Substitutions in a minibinder against a Desmospora acetyltransferase

The target was an acetyltransferase (GNAT) family protein from Desmospora.

Target sequence: MPEPSLRFTVYTAAEKPELLAAINQLSRISFPRFLFEGDRDISQNWDPIMERYPECQFALFEGEEMVGGGVTVPLAWNGSIDDLPDSFERILDTGERETPNVLCATAGLVVDEHQGRGISRDVLLAMRNIALQQGLSSLIVPVRPNHKERYPLVAIEDYIQWRRDDGLLYDPWMRVHERLQAKILKIMPQAAVVRGTIQQWEEWTGMKFLSDGTYVVPGALTPVEIDLAQNEGIHIEPNVWMEHKVRD

Starting binder sequence: RTRSLFVFVRIGGKTRAFFFFQEDDLDALRRKLRRVRDRASDDAEIVVLGFGFASREELEEFLRSVR

Backbone model:
């Protein structure tokens, strides 16, 4: 059995069912509101899939204070790049599922007041340990690069190749994975497709959309396309598949 | 009898701290919640979810007792 980390105590929602509410709330404050409300699969299936796999949902505690957590789901993947999910649809599917062989992370979470303490590494190590304890071969992650929102006009293909002077990846979240020896597998260009009315986009962003166009929106990794005649805004959210091998 | 609290400290609608308290002793639980309240800024909202209380009335009486 792996020895527990003494920095933080890890509990799963199977151990403490009350944690599902806290993990879910942390998830919703850690990502833009439009992702949880405007993507069909996330809005419909995030909660049911978490409830289905309580042993895969976890929180990190320092004493009695939650400092981070994660949302994961078991998934069947044949190991080829071509078999990686194209979107959150397959990841969050609530129907019948094939026997899983990998763990798929859908959120890695750190409470804002605890940023800068290296907790993102502890979150990933907890995920790798969950995969190991369940006999799963890899942890695969559709990584949402956390500084990409600063560069919404840079193509994700270019952004994920950016490196610091020390040779490590520029994006801080991708760099945490890189330091744990995870490998980039491929770009997930339409991980989520976020749709909403103009009024919904105004509510989600605090912006006014008075003309058709392509808008840079707070928290979005790419621009939002606004069409007044159709009363619709569309944001296509890319992620990047990364893999941690946890056995062999 | 064990009771639990999830306590969220929110400022400007944004949650800034999350606590989980679990105690058999209501006085211990009161002290922990009071400590969170006493350390929170004047503009903080304290949101409490209680578990293991016999009723909503018991939880509400507990919350009043922490003022």
């Amino acid at each position: 059995m792996p020895e527990p980390s003494l920095r933080f105590t890890v509990y799963t929602a199977a151990e403490k069912p009350e944690l599902l509410a806290a993990i879910n709330q942390l998830s919703r404050i850690s990502f833009p509101r439009f992702l949880f409300e405007g993507d069909r699969d996330i809005s419909q299936n995030w909660d049911p899939i978490m409830e289905r796999y309580p042993e895969c949902q976890f929180a990190l505690f320092e004493g009695e204070e939650m400092v981070g957590g994660g949302v994961t789901v078991p998934l069947a993947w044949n190991g080829s790049i071509d078999d990686l999910p194209d979107s959150f649809e397959r990841i969050l599917d609530t129907g019948e599922r094939e026997t899983p062989n990998v763990l798929c992370a859908t959120a890695g979470l750190v409470v804002d007041e605890h940023q800068g303490r290296g907790i993102s590494r502890d979150v990933l190590l907890a995920m790798r340990n969950i995969a190991l304890q369940q006999g799963l071969s890899s942890l695969i992650v559709p990584v949402r690069p956390n500084h990409k929102e600063r560069y919404p006009l840079v193509a994700i293909e270019d952004y994920i190749q950016w490196r610091r002077d020390d040779g490590l990846l520029y994006d801080p979240w991708m760099r945490v994975h890189e330091r744990l020896q995870a490998k980039i597998l491929k770009i997930m260009p339409q991980a989520a497709v976020v749709r909403g009315t103009i009024q919904q986009w105004e509510e989600w962003t605090g912006m006014k959309f008075l003309s058709d166009g392509t808008y840079v929106v707070p928290g979005a990794l790419t621009p939002v396309e606004i069409d007044l005649a159709q009363n619709e805004g569309i944001h296509i959210e890319p992620n990047v598949w990364m893999e941690h091998k946890v056995r062999d | 009898r064990t009771r639990s609290l999830f306590v969220f400290v929110r400022i400007g609608g944004k949650t800034r701290a999350f606590f989980f308290f679990q105690e058999d002793d209501l006085d211990a639980l009161r002290r922990k919640l009071r400590r969170v309240r006493d350390r929170a800024s004047d503009d903080a909202e304290i949101v409490v979810l209680g578990f293991g209380f016999a009723s909503r009335e018991e939880l509400e009486e507990f919350l009043r007792s922490v003022r």

All structures and binding effects described here were computed, and none was measured.

The first step was F19H, and this form of the binder was predicted to grip the target far less tightly. F19, on the binder's second strand, had packed against target E65. With histidine there, the binder could not be placed reliably, suggesting that a smaller, more polar ring was a poor substitute. The starting design remained the template, the best design so far.

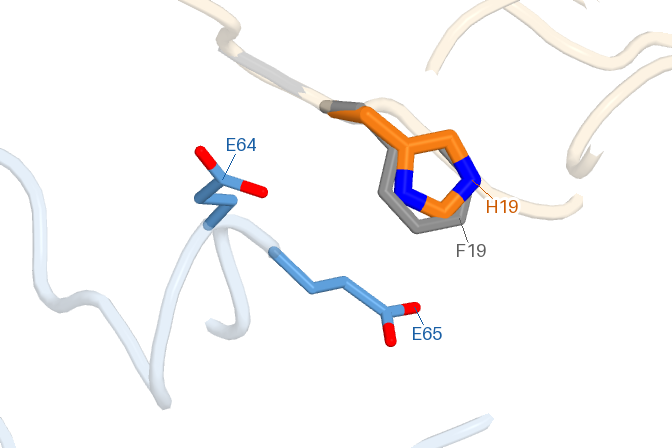
F19H laid onto the earlier design's pose near target E64 and E65, with the old side chain gray, the new one orange and target residues blue. Dashes in these pictures mark polar contacts in a single prediction; some don't hold up in repeat predictions, and the text doesn't count them.

Introducing F6Y into the binder greatly decreased its predicted affinity. F6, on the first strand, had rested against target E18, L19 and A22, and the variant had no dependable binding arrangement. Tyrosine adds only a hydroxyl, so the site may have lacked room for it or a partner to compensate for burying it.

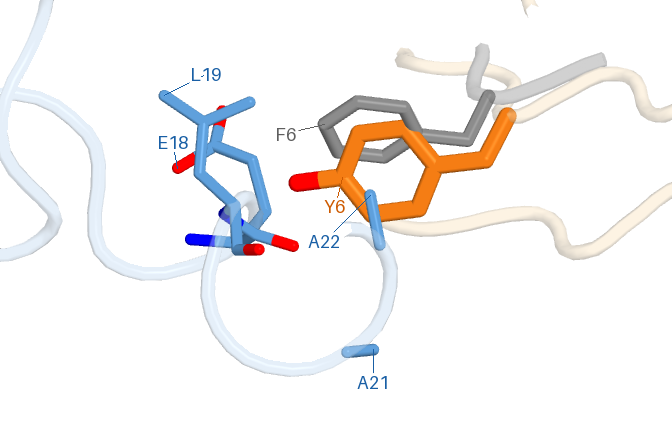
F6Y beside target E18, L19, A21 and A22.

Our model estimated that F51H left binding about the same. On the binder's third strand, histidine packed against target E18 as phenylalanine had, and binder S4 gained a hydrogen bond to that glutamate. A polar ring seemed tolerable here, but it offered no clear advantage and was not kept.

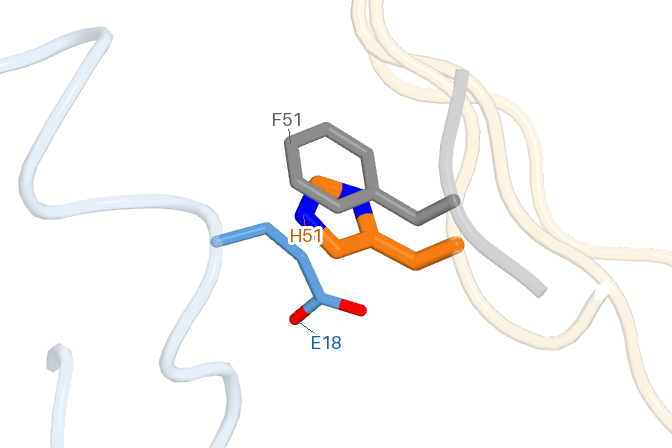
F51H next to target E18.

The binder bearing K32Y was expected to engage the target less tightly than the template did. K32, in the binder's first helix, had packed against target E64 and formed a salt bridge with it. The variant's placement was uncertain, but tyrosine has no positive charge, and losing that pairing was a plausible cause.

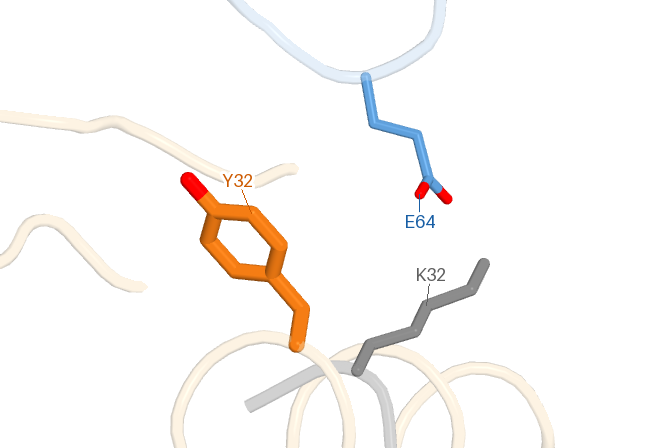
K32Y laid onto the earlier design's pose near target E64.

For F19E, the computed verdict was a large loss. The binder ring that had lain against target E65 gave way to a carboxylate, and no trustworthy complex emerged. Glutamate probably gave up nonpolar packing while also bringing negative charge close to target E64 and E65.

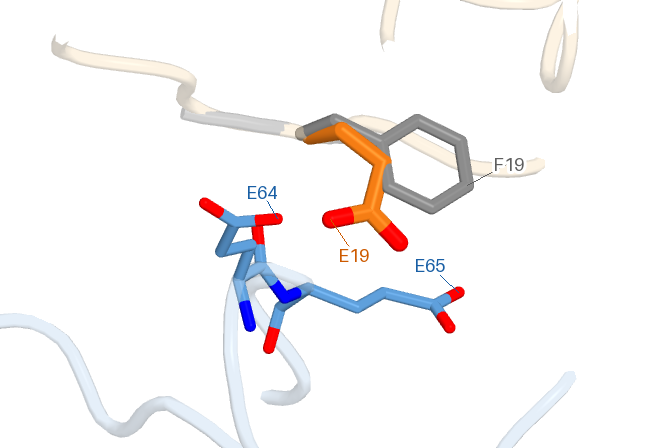
F19E laid onto the earlier design's pose near target E64 and E65.

The Q22I form of the binder was predicted to hold the target less tightly. Q22, on the second strand, had hydrogen-bonded to target K16. An isoleucine side chain cannot accept a hydrogen bond from lysine, which may explain the loss, although the variant's position was too uncertain to confirm this.

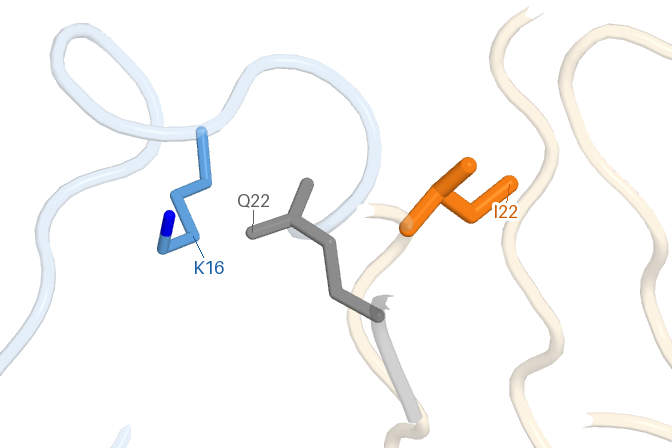
Q22I beside target K16.

Introducing K32S sharply decreased the binder's predicted affinity and left its docking unresolved. Serine is short and neutral, so it could be expected to replace neither the packing nor the salt bridge that lysine had made with target E64. Tyrosine had cost less, perhaps because it retained some bulk.

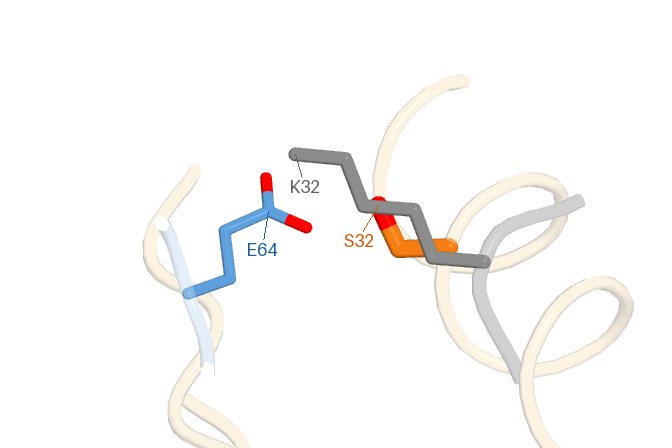
K32S near target E64.

Our model estimated that F20Q greatly diminished binding. Binder F20 had packed against target K16 and F61 while its second-strand backbone hydrogen-bonded to target E64. The variant settled into no convincing arrangement. Glutamine has the same backbone groups, so the likelier cause was the exchange of a broad nonpolar ring for a flexible polar side chain.

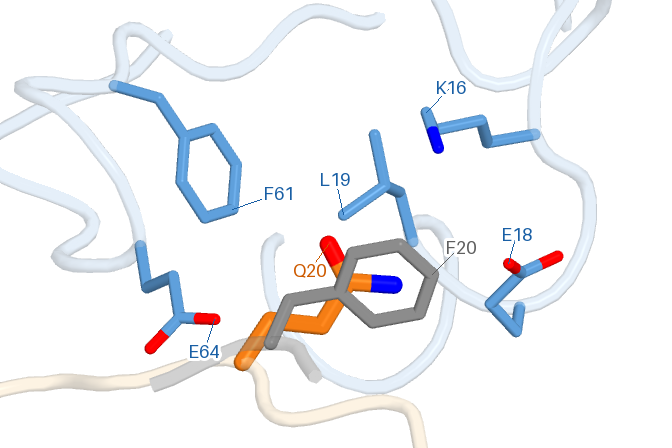
F20Q among target K16, E18, L19, F61 and E64.

The binder bearing A17R was expected to engage the target far more tightly than the template did. A17, on the second strand, had only grazed target E65. Arginine formed a salt bridge with E65 and packed against target E113, while binder S4 gained packing and a hydrogen bond with target E18. A long, positive side chain apparently suited this acidic surface, which alanine was too short to exploit. The A17R design became the template.

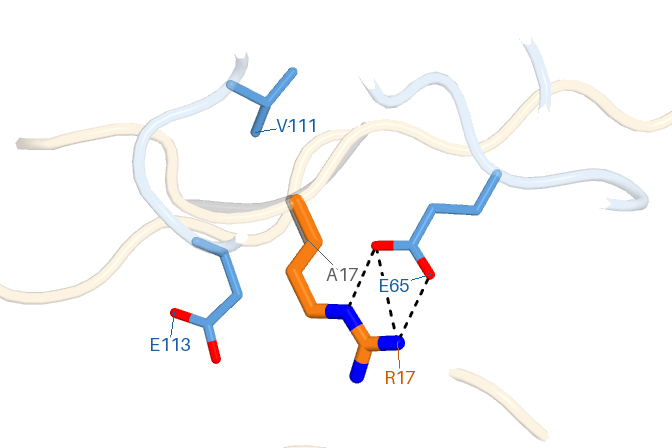
A17R with target E65, V111 and E113.

For T15I, the computed verdict was a loss. Binder T15, on the second strand, had scarcely reached target Q25 and I29, whereas isoleucine packed against both. Binder R16 also gained a salt bridge to target D112 and a backbone hydrogen bond to E113, while binder F6 traded target M66 for E18. These contacts did not explain the decline, a reminder that added contact need not improve a design. Threonine stayed.

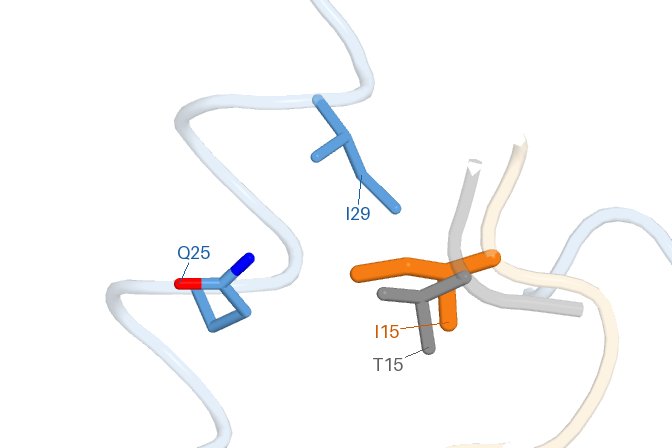
T15I beside target Q25 and I29.

The F19Y form of the binder was predicted to grip the target far less tightly. Tyrosine still packed against target E65, so the contacts gave no clear reason. Histidine, glutamate and tyrosine all add polarity, and their shared outcome suggested that this position needed a wholly nonpolar side chain.

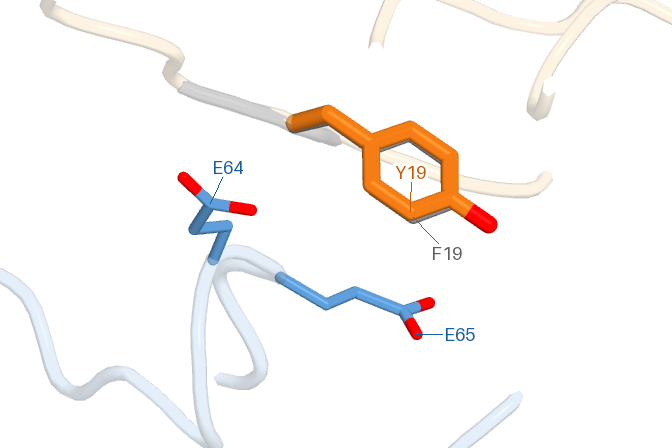
F19Y near target E64 and E65.

Introducing F20H into the binder greatly decreased its predicted affinity. Histidine kept the packing on target F61 and the backbone hydrogen bond to E64, but lost contact with K16 and replaced packing on E18 with a hydrogen bond. Binder S4 stopped packing on E18, and binder F6 moved from target M66 to E18. As with glutamine, a polar group seemed unable to make up for the lost hydrophobic surface.

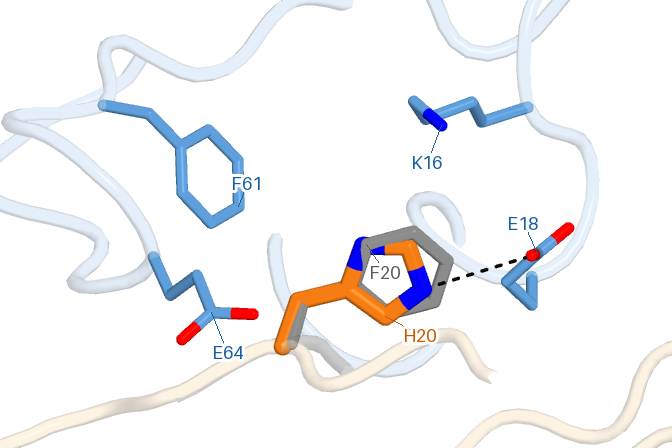
F20H among target K16, E18, F61 and E64.

Our model estimated that F18I boosted binding. On the binder's second strand, F18 had packed against target L26, I29, M66 and V111. Isoleucine kept M66 and V111, along with the backbone hydrogen bond to M66, but no longer reached L26 or I29. Binder T15 now packed on target I29, R16 packed on D112, and F6 shifted from M66 to E18. A smaller, beta-branched residue, well suited to strands, may have let its neighbors settle better. F18I joined A17R in the template.

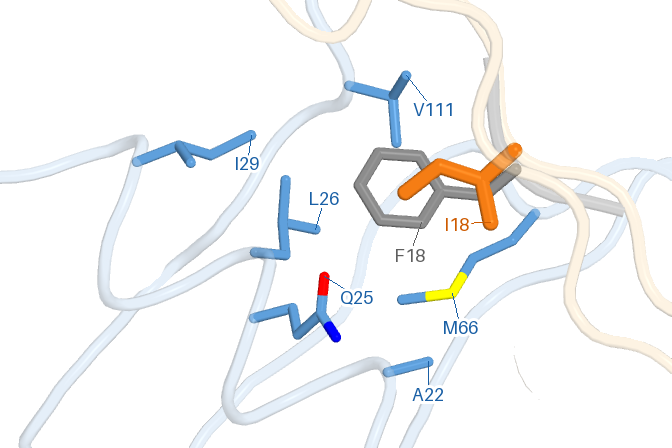
F18I among target A22, Q25, L26, I29, M66 and V111.

The binder bearing F51E was expected to engage the target less tightly than the template did. Glutamate still touched target E18, but binder S4 lost its packing there. Placing one acidic side chain against another probably introduced repulsion, and the substitution was dropped.

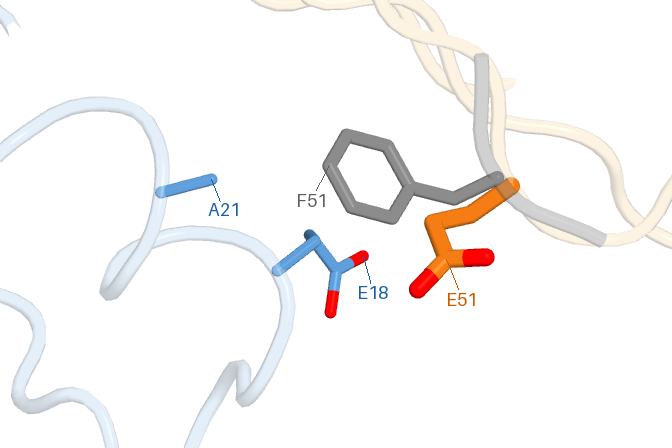
F51E near target E18 and A21.

For F51I, the computed verdict was a loss. Isoleucine also packed against target E18, yet binder S4 lost both its hydrogen bond and its packing there, and binder F6 lost contact with target F61. Since histidine had been tolerated on the starting design, a flat ring may have mattered more at position 51 than hydrophobicity alone.

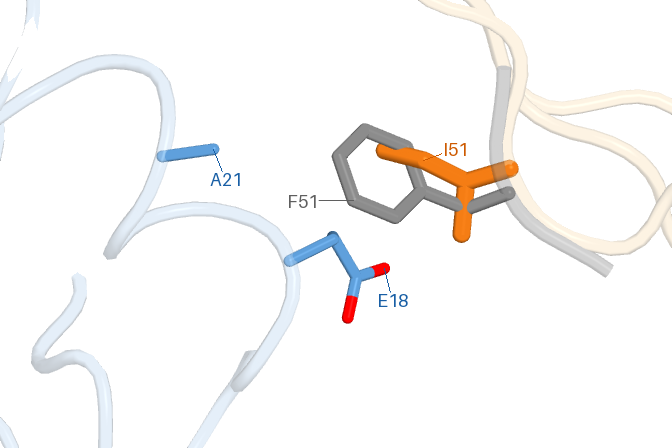
F51I near target E18 and A21.

The F6L form of the binder was predicted to grip the target more tightly. F6 had packed against target E18, L19, A22 and F61, and leucine retained only A22. Binder F20 gained packing on target L19, while binder T15 exchanged packing on I29 for a hydrogen bond to Q25, and binder I18 lost contact with V111. Together with the tyrosine result, this suggested a tight site where a compact nonpolar residue left room for F20. F6L was kept.

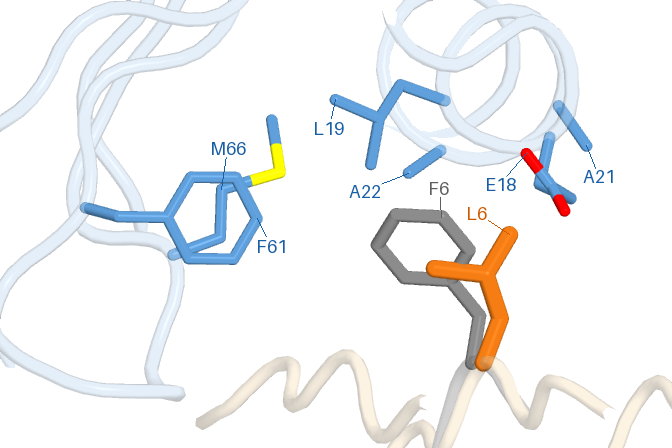
F6L among target E18, L19, A21, A22, F61 and M66.

The best design overall carried A17R, F18I and F6L. Its modelled interface was well defined, and it was predicted to bind far better than the starting design.

Final binder sequence: RTRSLLVFVRIGGKTRRIFFFQEDDLDALRRKLRRVRDRASDDAEIVVLGFGFASREELEEFLRSVR

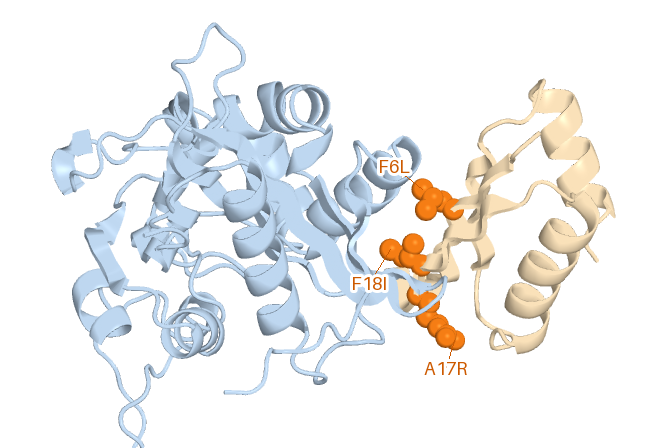
The whole final complex, with the target pale blue, the binder pale orange and the side chains that differ from the start as orange spheres.

The predictions favored a binder whose second strand made backbone hydrogen bonds to target E64, M66 and E113, with positive side chains facing the acidic surface. Binder R17 paired with target E65 and brought the largest single gain, and binder K32 paired with target E64. Binder K14 and R16 also formed salt bridges in the region of target D112 and E113, though neither was varied.

Among nonpolar positions, the predictions favored phenylalanine at binder 19, against target E65, and at binder 20, against target K16, E18, L19 and F61. Smaller hydrophobic residues were preferred at binder 6, with leucine against target A22, and at binder 18, with isoleucine against target M66. Position 51 appeared to want a ring beside target E18, while polar Q22 and T15 supplied hydrogen bonds to target K16 and Q25.

The changes to avoid, on these predictions, were added polarity at binder 6, 19 or 20, removal of the charge at 32, isoleucine at 15, 22 or 51, and acidic residues facing the target's glutamates.